The target is an acylphosphatase from Nitrospirota, and the binder is an antibody Fv.

Target sequence: MPQIESIHIYVSGKVQGVGYRDFTQRRAADLQLKGYARNLADGRVEIEVEGERAKIEELVQSLRQGPPRSKVTAVDISWGPSSNRFHAFSIRS

Starting design: VH: EVQLVESGGGLVKPGGSLRLSCAASGFTFSNNDMNWVRQAPGKGLEWVGRIRTKARGYPTDYAAPVKGRFTISRDDSKNTLYLQMNSLKSEDTAVYYCTTRLFSKPTLTLPEYWGQGTLVTVSS VL: QSVLTQPPSVSGAPGQRVTISCTGSSSKLFYIYDVYWYQQLPGTAPKLIIYGDNERPSGVPDRFSASKSGPSASLAITGLQAEDEADYYCQSGDYSKLSDLVFGTGTKVTVL

Predicted structure:
Amino acid sequence: MPQIESIHIYVSGKVQGVGYRDFTQRRAADLQLKGYARNLADGRVEIEVEGERAKIEELVQSLRQGPPRSKVTAVDISWGPSSNRFHAFSIRS
Amino acid sequence: EVQLVESGGGLVKPGGSLRLSCAASGFTFSNNDMNWVRQAPGKGLEWVGRIRTKARGYPTDYAAPVKGRFTISRDDSKNTLYLQMNSLKSEDTAVYYCTTRLFSKPTLTLPEYWGQGTLVTVSS
Amino acid sequence: QSVLTQPPSVSGAPGQRVTISCTGSSSKLFYIYDVYWYQQLPGTAPKLIIYGDNERPSGVPDRFSASKSGPSASLAITGLQAEDEADYYCQSGDYSKLSDLVFGTGTKVTVL
Repeated sequence: MPQIESIHIYVSGKVQGVGYRDFTQRRAADLQLKGYARNLADGRVEIEVEGERAKIEELVQSLRQGPPRSKVTAVDISWGPSSNRFHAFSIRS
Repeated sequence: EVQLVESGGGLVKPGGSLRLSCAASGFTFSNNDMNWVRQAPGKGLEWVGRIRTKARGYPTDYAAPVKGRFTISRDDSKNTLYLQMNSLKSEDTAVYYCTTRLFSKPTLTLPEYWGQGTLVTVSS
Repeated sequence: QSVLTQPPSVSGAPGQRVTISCTGSSSKLFYIYDVYWYQQLPGTAPKLIIYGDNERPSGVPDRFSASKSGPSASLAITGLQAEDEADYYCQSGDYSKLSDLVFGTGTKVTVL
């Protein structure tokens, strides 16, 4: 049976001001994943997402590519237990 | 400049306890996950564990050989990472490093920093 | 238990190219996780030389490069110099224990 998992992600590079969070939201919605994306003051994008592992893996592949104006230099992930606390994938400021 | 300085290493008998500290400066400590990595004399690098940020509720993860014996904690007000080591075994003899990965907007800073390590010797 | 396997040693003459392999047990490992490479000179802490699969930190010369394909990653050193004699480690995640980080077994580079 597929299990709901949680992943926390930092994305580094030229990833703010390039539509990265909107790109992430669209891809997460297509994959039926829930969570959030937000810009950090240090220039990274922070993403937390919950869902089926296979779908999360597809999201991670998309995040490595990013939208056309981005340059992704690192994707740092940490898995953890799901709390099933998200109802949609949102963009936070 | 970013600095990580480990302390608290020394000689301890099997079954004993020791607490390591890692003092951090030059970056926003509270925004970064922190790791402990060890290296036995003449051997390779071995990940020991990680503590995540306050925003995540400070979750910890441990490598199998130390789970249940070691506890990682942090005090963000003091910019300090800790490793409490209990029930020490001779196999725990190693140099212990703290390390973090950080990123800022395009700058001259490195994406990762390591301390210089502190030696723990577990011997009768 | 996951292992990142590296050759115990490689060697080359000055000016030559050497490569160091880093092989995981799962074909998905490097598809999911970044690969990091570290240089450790004798008596010193490890130094990051490759992150984000093939990004070099400031100060690391472009004769260091990396690639990955399937369950394998590779570090290449071209124009080998005496100062490159060191131990090298890859690092990635653990596909079977997703919260764990894993270092490779380490490779000693000898300059002949």

The site spans a helical surface (R53, E57, Q61, R64), strand residues (including H8, Y10, S12, R44 and T73 to W79) and nearby loops. Target residues have no prefix, while H: and L: mark the binder's heavy and light chains, each numbered sequentially. All structures and effects here are computed predictions, not measurements. Each variant is compared with the parent, the best design so far.

## Variant 1

Problem: Does Y to S at position L:31, in CDR-L1, help or hurt?

Solution: Neither, by prediction, so the parent stays. L:Y31 packs against Q61, and serine keeps that contact while adding a hydrogen bond. The aromatic ring seems dispensable here.

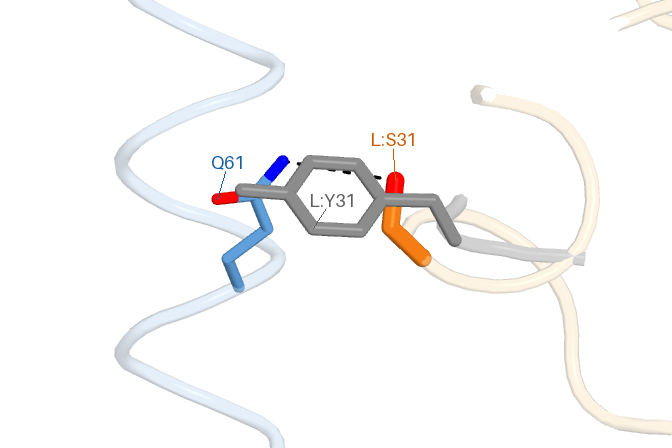
Y to S at L:31 beside Q61, with the old side chain gray, the new one orange and target residues blue. The close-ups each come from a single predicted structure, whose polar contacts are dashed; the text counts only contacts that most of the models share.

## Variant 2

Problem: Is G to L at position L:52, in CDR-L2, harmful or helpful?

Solution: Very harmful, the prediction suggests. L:G52 just grazes T73 and A74, and with leucine the complex cannot be modelled reliably. There is probably no room for a bulky side chain against this strand.

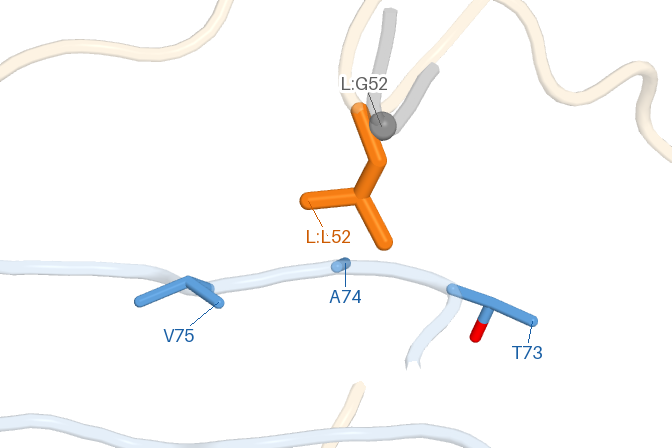
G to L at L:52, laid onto the parent's pose, with T73, A74 and V75.

## Variant 3

Problem: Can you tell me whether G to S at position L:52 improves or worsens binding?

Solution: It is predicted to worsen it. Serine hydrogen-bonds to the backbone of T73 and A74, but L:E55 stops packing on T73 and H:F103 on R44. Even a small side chain may disturb the fit that glycine allows.

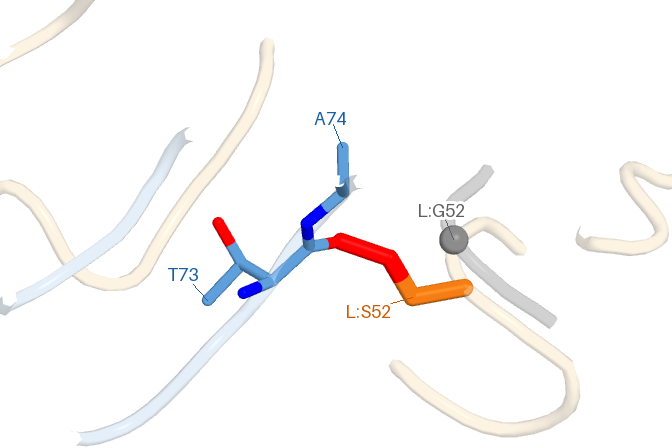
G to S at L:52, with T73 and A74.

## Variant 4

Problem: Does R to Y at position H:56, in CDR-H2, help or hurt?

Solution: It hurts in the model. H:R56 packs on H8 and forms a salt bridge with E48. Tyrosine keeps the packing and hydrogen-bonds to H8 and E46, but the bridge goes, as does the one between L:K28 and E57. Neutral hydrogen bonds apparently do not compensate.

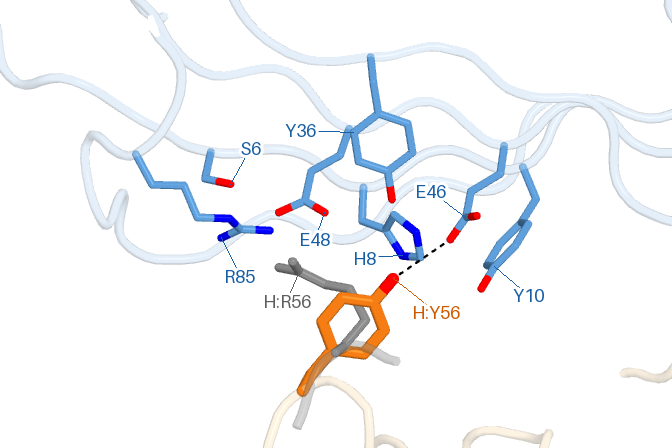
R to Y at H:56, with H8, E46, E48 and their neighbors.

## Variant 5

Problem: Is R to D at position H:56 harmful or helpful?

Solution: Harmful, as computed. Aspartate loses the E48 salt bridge and hardly reaches H8. A short, negative side chain seems a poor match for a patch bearing E46 and E48.

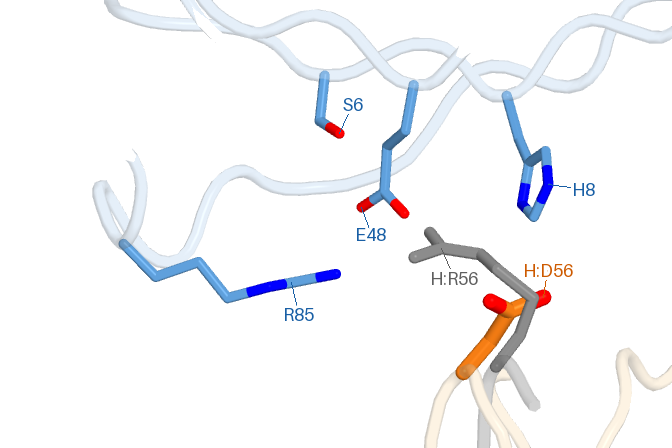
R to D at H:56, with S6, H8, E48 and R85.

## Variant 6

Problem: Do G to N at position L:52 and L to F at position L:98, in CDR-L3, together improve or worsen binding?

Solution: They are predicted to worsen it greatly. In the parent, L:L98 packs on R53 and W79, but the variant yields no trustworthy pose. The earlier losses at L:52 make asparagine a suspect, though phenylalanine may contribute.

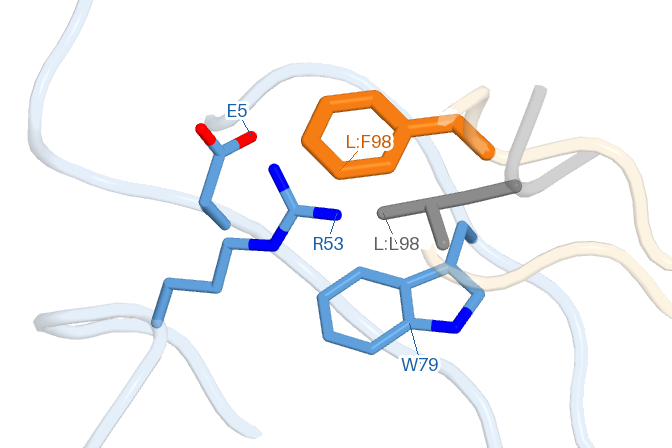
L to F at L:98, with E5, R53 and W79.

## Variant 7

Problem: Do R to N at position H:56 and K to T at position L:28, in CDR-L1, help or hurt?

Solution: They hurt, by prediction. Asparagine trades the H8 packing and E48 salt bridge for a hydrogen bond to E46. Threonine loses lysine's bridge to E57 and finds no lasting partner. Both remove a positive charge facing an acidic residue, so either could be responsible.

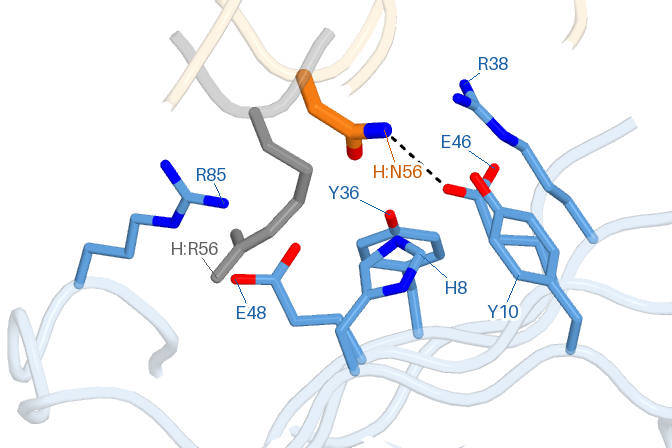
R to N at H:56, with H8, Y10, E46, E48 and their neighbors.

## Variant 8

Problem: Are D to E at position L:34, in CDR-L1, and E to Q at position L:55, in CDR-L2, harmful or helpful?

Solution: Harmful, it appears from the model. L:E34 keeps aspartate's salt bridge with R64 and hydrogen bond to the V75 backbone, and packs more widely. L:Q55 still rests on T73 but loses the bridge to K71. The cost could lie in the lost charge or in fitting a longer acid at L:34.

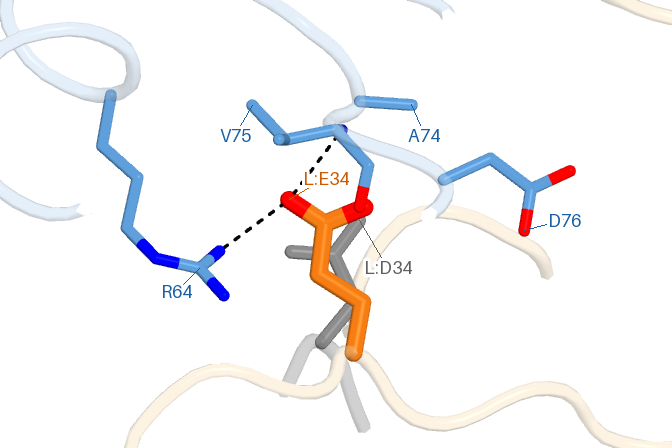
D to E at L:34, with R64, A74, V75 and D76.

## Variant 9

Problem: Can you tell me whether R to K at position H:56, with Y to T at position L:95 in CDR-L3, improves or worsens binding?

Solution: The pair is expected to worsen it. Lysine packs on H8 but, despite its charge, misses E48. Threonine loses tyrosine's packing and hydrogen bond with E57, making only a backbone hydrogen bond to R53. Their effects cannot be separated.

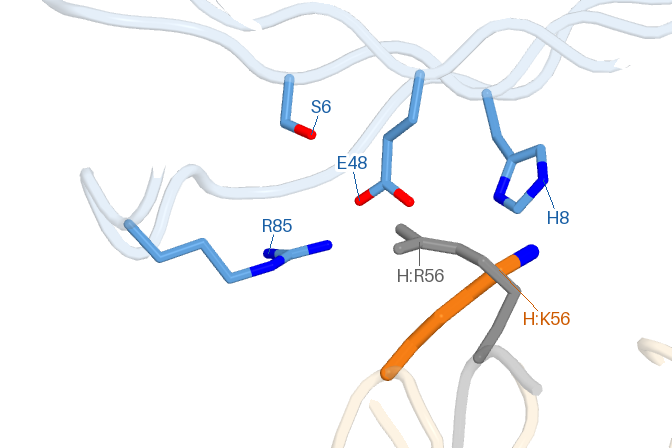
R to K at H:56, with S6, H8, E48 and R85.

## Variant 10

Problem: Does N to H at position H:31, in CDR-H1, help or hurt?

Solution: Neither, as modelled, and the starting design remains the parent. The backbone of H:N31 hydrogen-bonds to R44, whereas histidine makes no consistent contact. That bond seems to matter little.

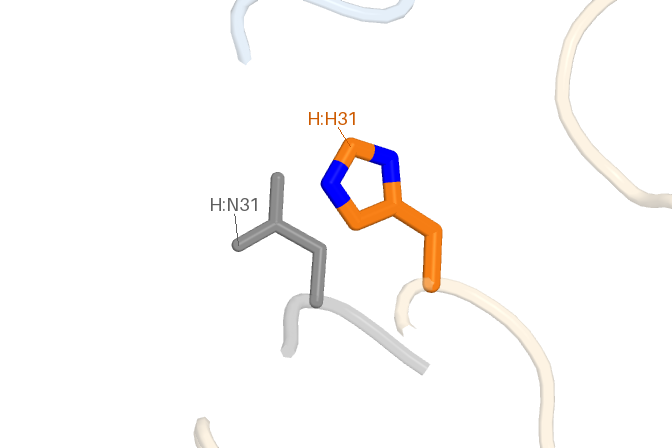
N to H at H:31, with no target residue near enough to draw.

## Variant 11

Problem: Is L to I at position H:110, in CDR-H3, harmful or helpful?

Solution: Helpful, the prediction suggests, and this variant becomes the parent. Leucine has no stable contact, and isoleucine only brushes S12, T73 and A74. Nearby, H:T107 now packs on S12 and forms a backbone-to-backbone hydrogen bond with G13, while H:R56 gains a hydrogen bond to H8. Branching closer to the backbone may help indirectly by reshaping the loop.

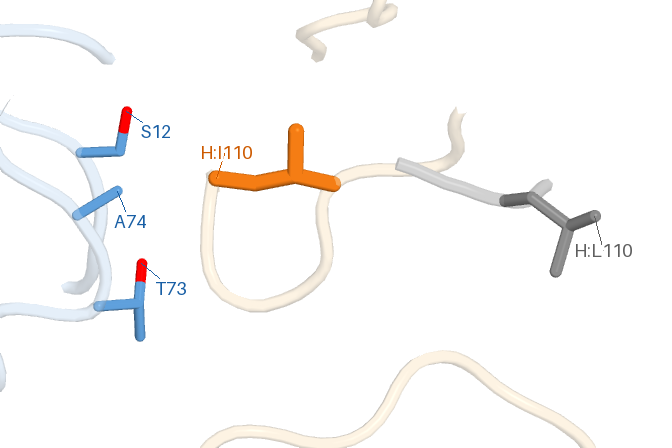
L to I at H:110, the old binder laid onto the new pose, with S12, T73 and A74.

## Variant 12

Problem: Does R to I at position H:56 improve or worsen binding?

Solution: It is predicted to worsen it sharply. In this parent, H:R56 packs on H8 and hydrogen-bonds to H8 and Y10. Isoleucine keeps only the packing, and CDR-H3 loses contacts with D42 and G13. Arginine's value seems to include its long reach and hydrogen-bonding tip, beyond any salt bridge.

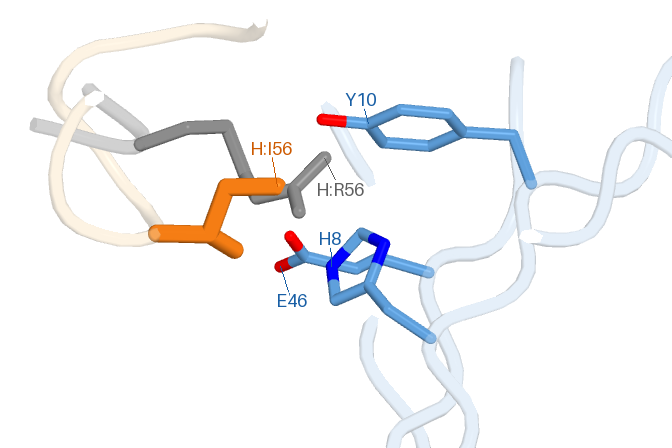
R to I at H:56, with H8, Y10 and E46.

## Variant 13

Problem: Do R to V at position H:56 and Y to F at position L:95 help or hurt?

Solution: They hurt badly in the model. Valine merely skims H8, Y36 and E48, with none of arginine's hydrogen bonds. Phenylalanine, lacking the hydroxyl, loses both the hydrogen bond and the packing with E57. Given the isoleucine result, valine might explain much of the loss, but neither replacement is isolated.

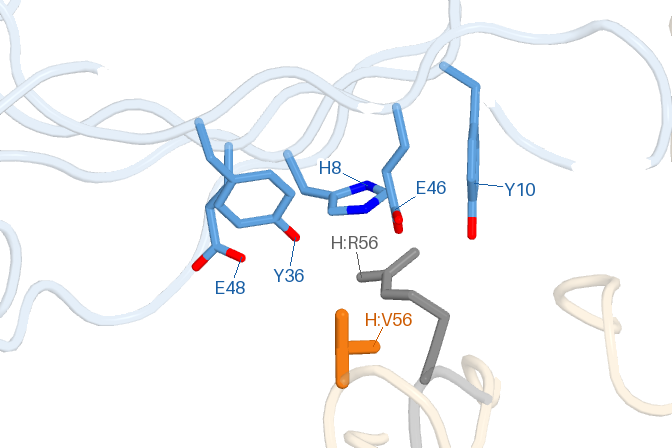
R to V at H:56, with H8, Y10, Y36, E46 and E48.

## Variant 14

Problem: Are L to M at position L:98 and S to N at position L:99, both in CDR-L3, harmful or helpful?

Solution: Helpful, as computed, and both pass into the new parent. L:L98 has no lasting contact in the preceding parent, whereas flexible methionine packs on R53 and W79. Asparagine keeps serine's hydrogen bond to the W79 backbone and adds packing there. Closer enclosure of W79 plausibly outweighs the loss of H:T107's contacts, though the credit belongs to the pair.

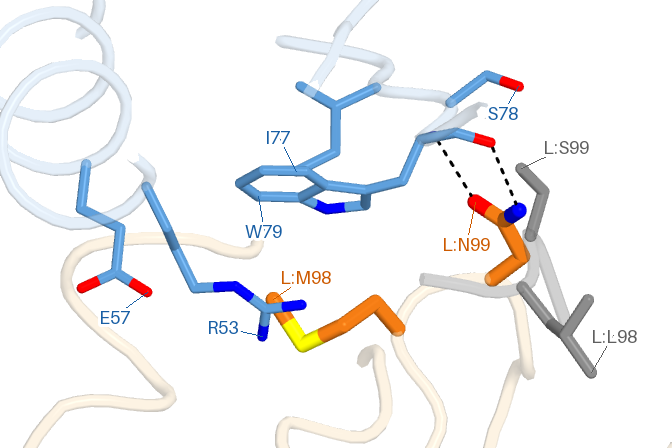
L to M at L:98 and S to N at L:99, with R53, E57, I77, S78 and W79.

## Variant 15

Problem: Can you tell me whether E to Q at position L:55, with G to R at position L:93 in CDR-L3, improves or worsens binding?

Solution: Neither; it looks neutral in the prediction, so the parent stays. L:Q55 gives up the K71 salt bridge. Where glycine had no regular contact, L:R93 bridges to D76 and hydrogen-bonds to the I77 backbone, but H:R52 loses those same interactions. One arginine apparently just takes over from another.

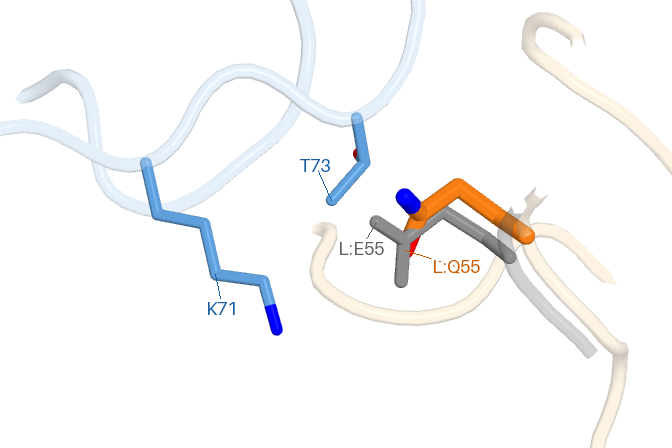
E to Q at L:55, with K71 and T73.

## Variant 16

Problem: Do R to E at position H:52, in CDR-H2, and E to Q at position L:55 help or hurt?

Solution: They hurt, by prediction. H:E52 exchanges arginine's D76 salt bridge and I77 backbone bond for a hydrogen bond to S78, and L:Q55 again loses K71. H:R101 picks up a bridge to D76, seemingly without making up the difference.

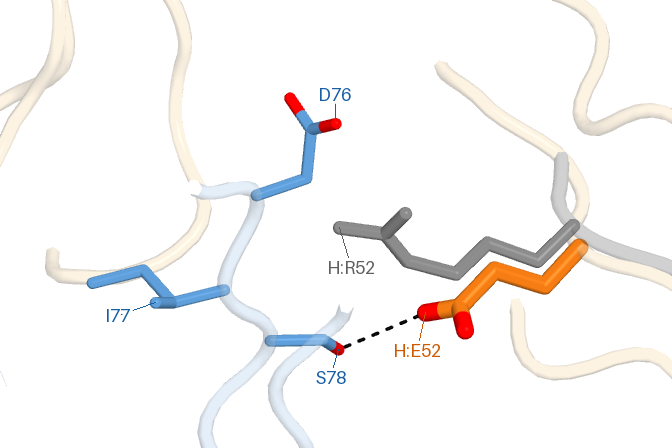
R to E at H:52, with D76, I77 and S78.

## Variant 17

Problem: Is R to E at position H:52 harmful or helpful on its own?

Solution: Harmful, the model suggests. Glutamate again bonds to S78 in place of D76 and I77, while L:E55 is retained. The charge reversal alone is enough for a predicted loss, probably because acidic D76 favors a positive partner.

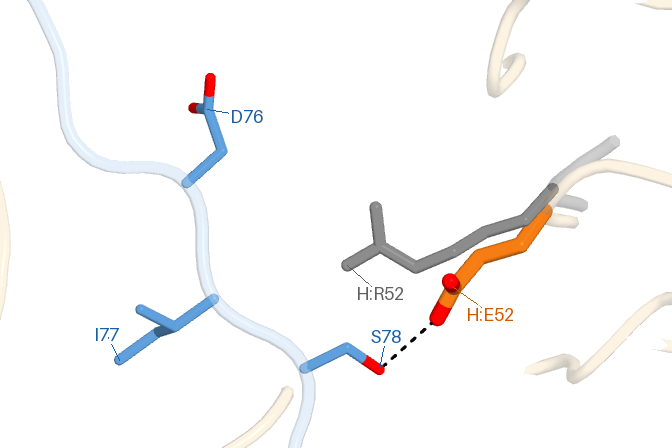
R to E at H:52 alone, with D76, I77 and S78.

## Variant 18

Problem: Do Y to D at position L:33, in CDR-L1, and N to F at position L:99 improve or worsen binding?

Solution: They are predicted to worsen it severely, and no dependable pose emerges. In the parent, L:Y33 packs on I77 and hydrogen-bonds to W79, which L:N99 also holds. Burying a charge near I77 or crowding W79 with a ring could each be the cause.

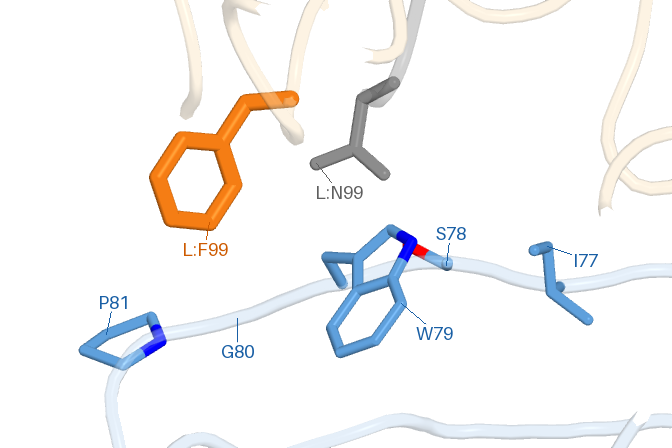
N to F at L:99, with I77, S78, W79, G80 and P81.

## What the target favors

The best design is variant 14, carrying H:I110, L:M98 and L:N99. It is predicted to be far better than the start, with a confidently modelled interface.

Final design: VH: EVQLVESGGGLVKPGGSLRLSCAASGFTFSNNDMNWVRQAPGKGLEWVGRIRTKARGYPTDYAAPVKGRFTISRDDSKNTLYLQMNSLKSEDTAVYYCTTRLFSKPTLTIPEYWGQGTLVTVSS VL: QSVLTQPPSVSGAPGQRVTISCTGSSSKLFYIYDVYWYQQLPGTAPKLIIYGDNERPSGVPDRFSASKSGPSASLAITGLQAEDEADYYCQSGDYSKMNDLVFGTGTKVTVL

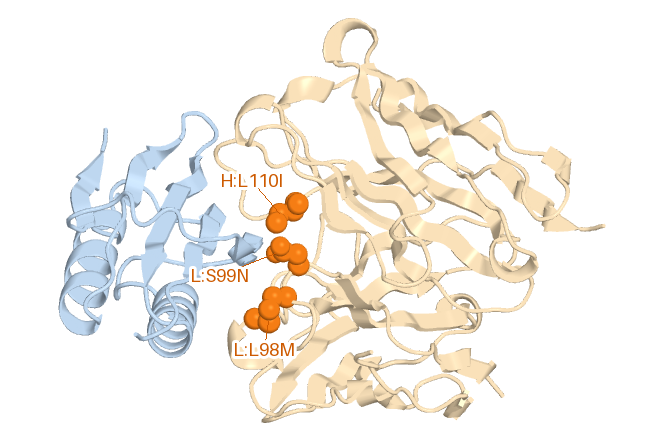
The final complex, with the target pale blue, the binder pale orange and side chains that differ from the start as orange spheres.

The predictions most clearly favor arginine at H:56, against H8 and Y10, arginine at H:52, against D76, and glycine at L:52, beside T73 and A74. They also prefer isoleucine to leucine at H:110, and flexible L:M98 paired with polar L:N99 around W79.

The modelled interface also uses L:Y33 on I77 and W79, L:K28 and L:Y95 on E57, L:D34 on R64 and L:E55 on K71, although these are changed only in combinations. L:31 tolerates serine and H:31 histidine.

The predictions argue against adding a side chain at L:52, placing an acid at H:52 or H:56, and especially putting a branched hydrophobic residue at H:56. They also suggest that a new hydrogen bond or salt bridge is worth little when it displaces an existing interaction.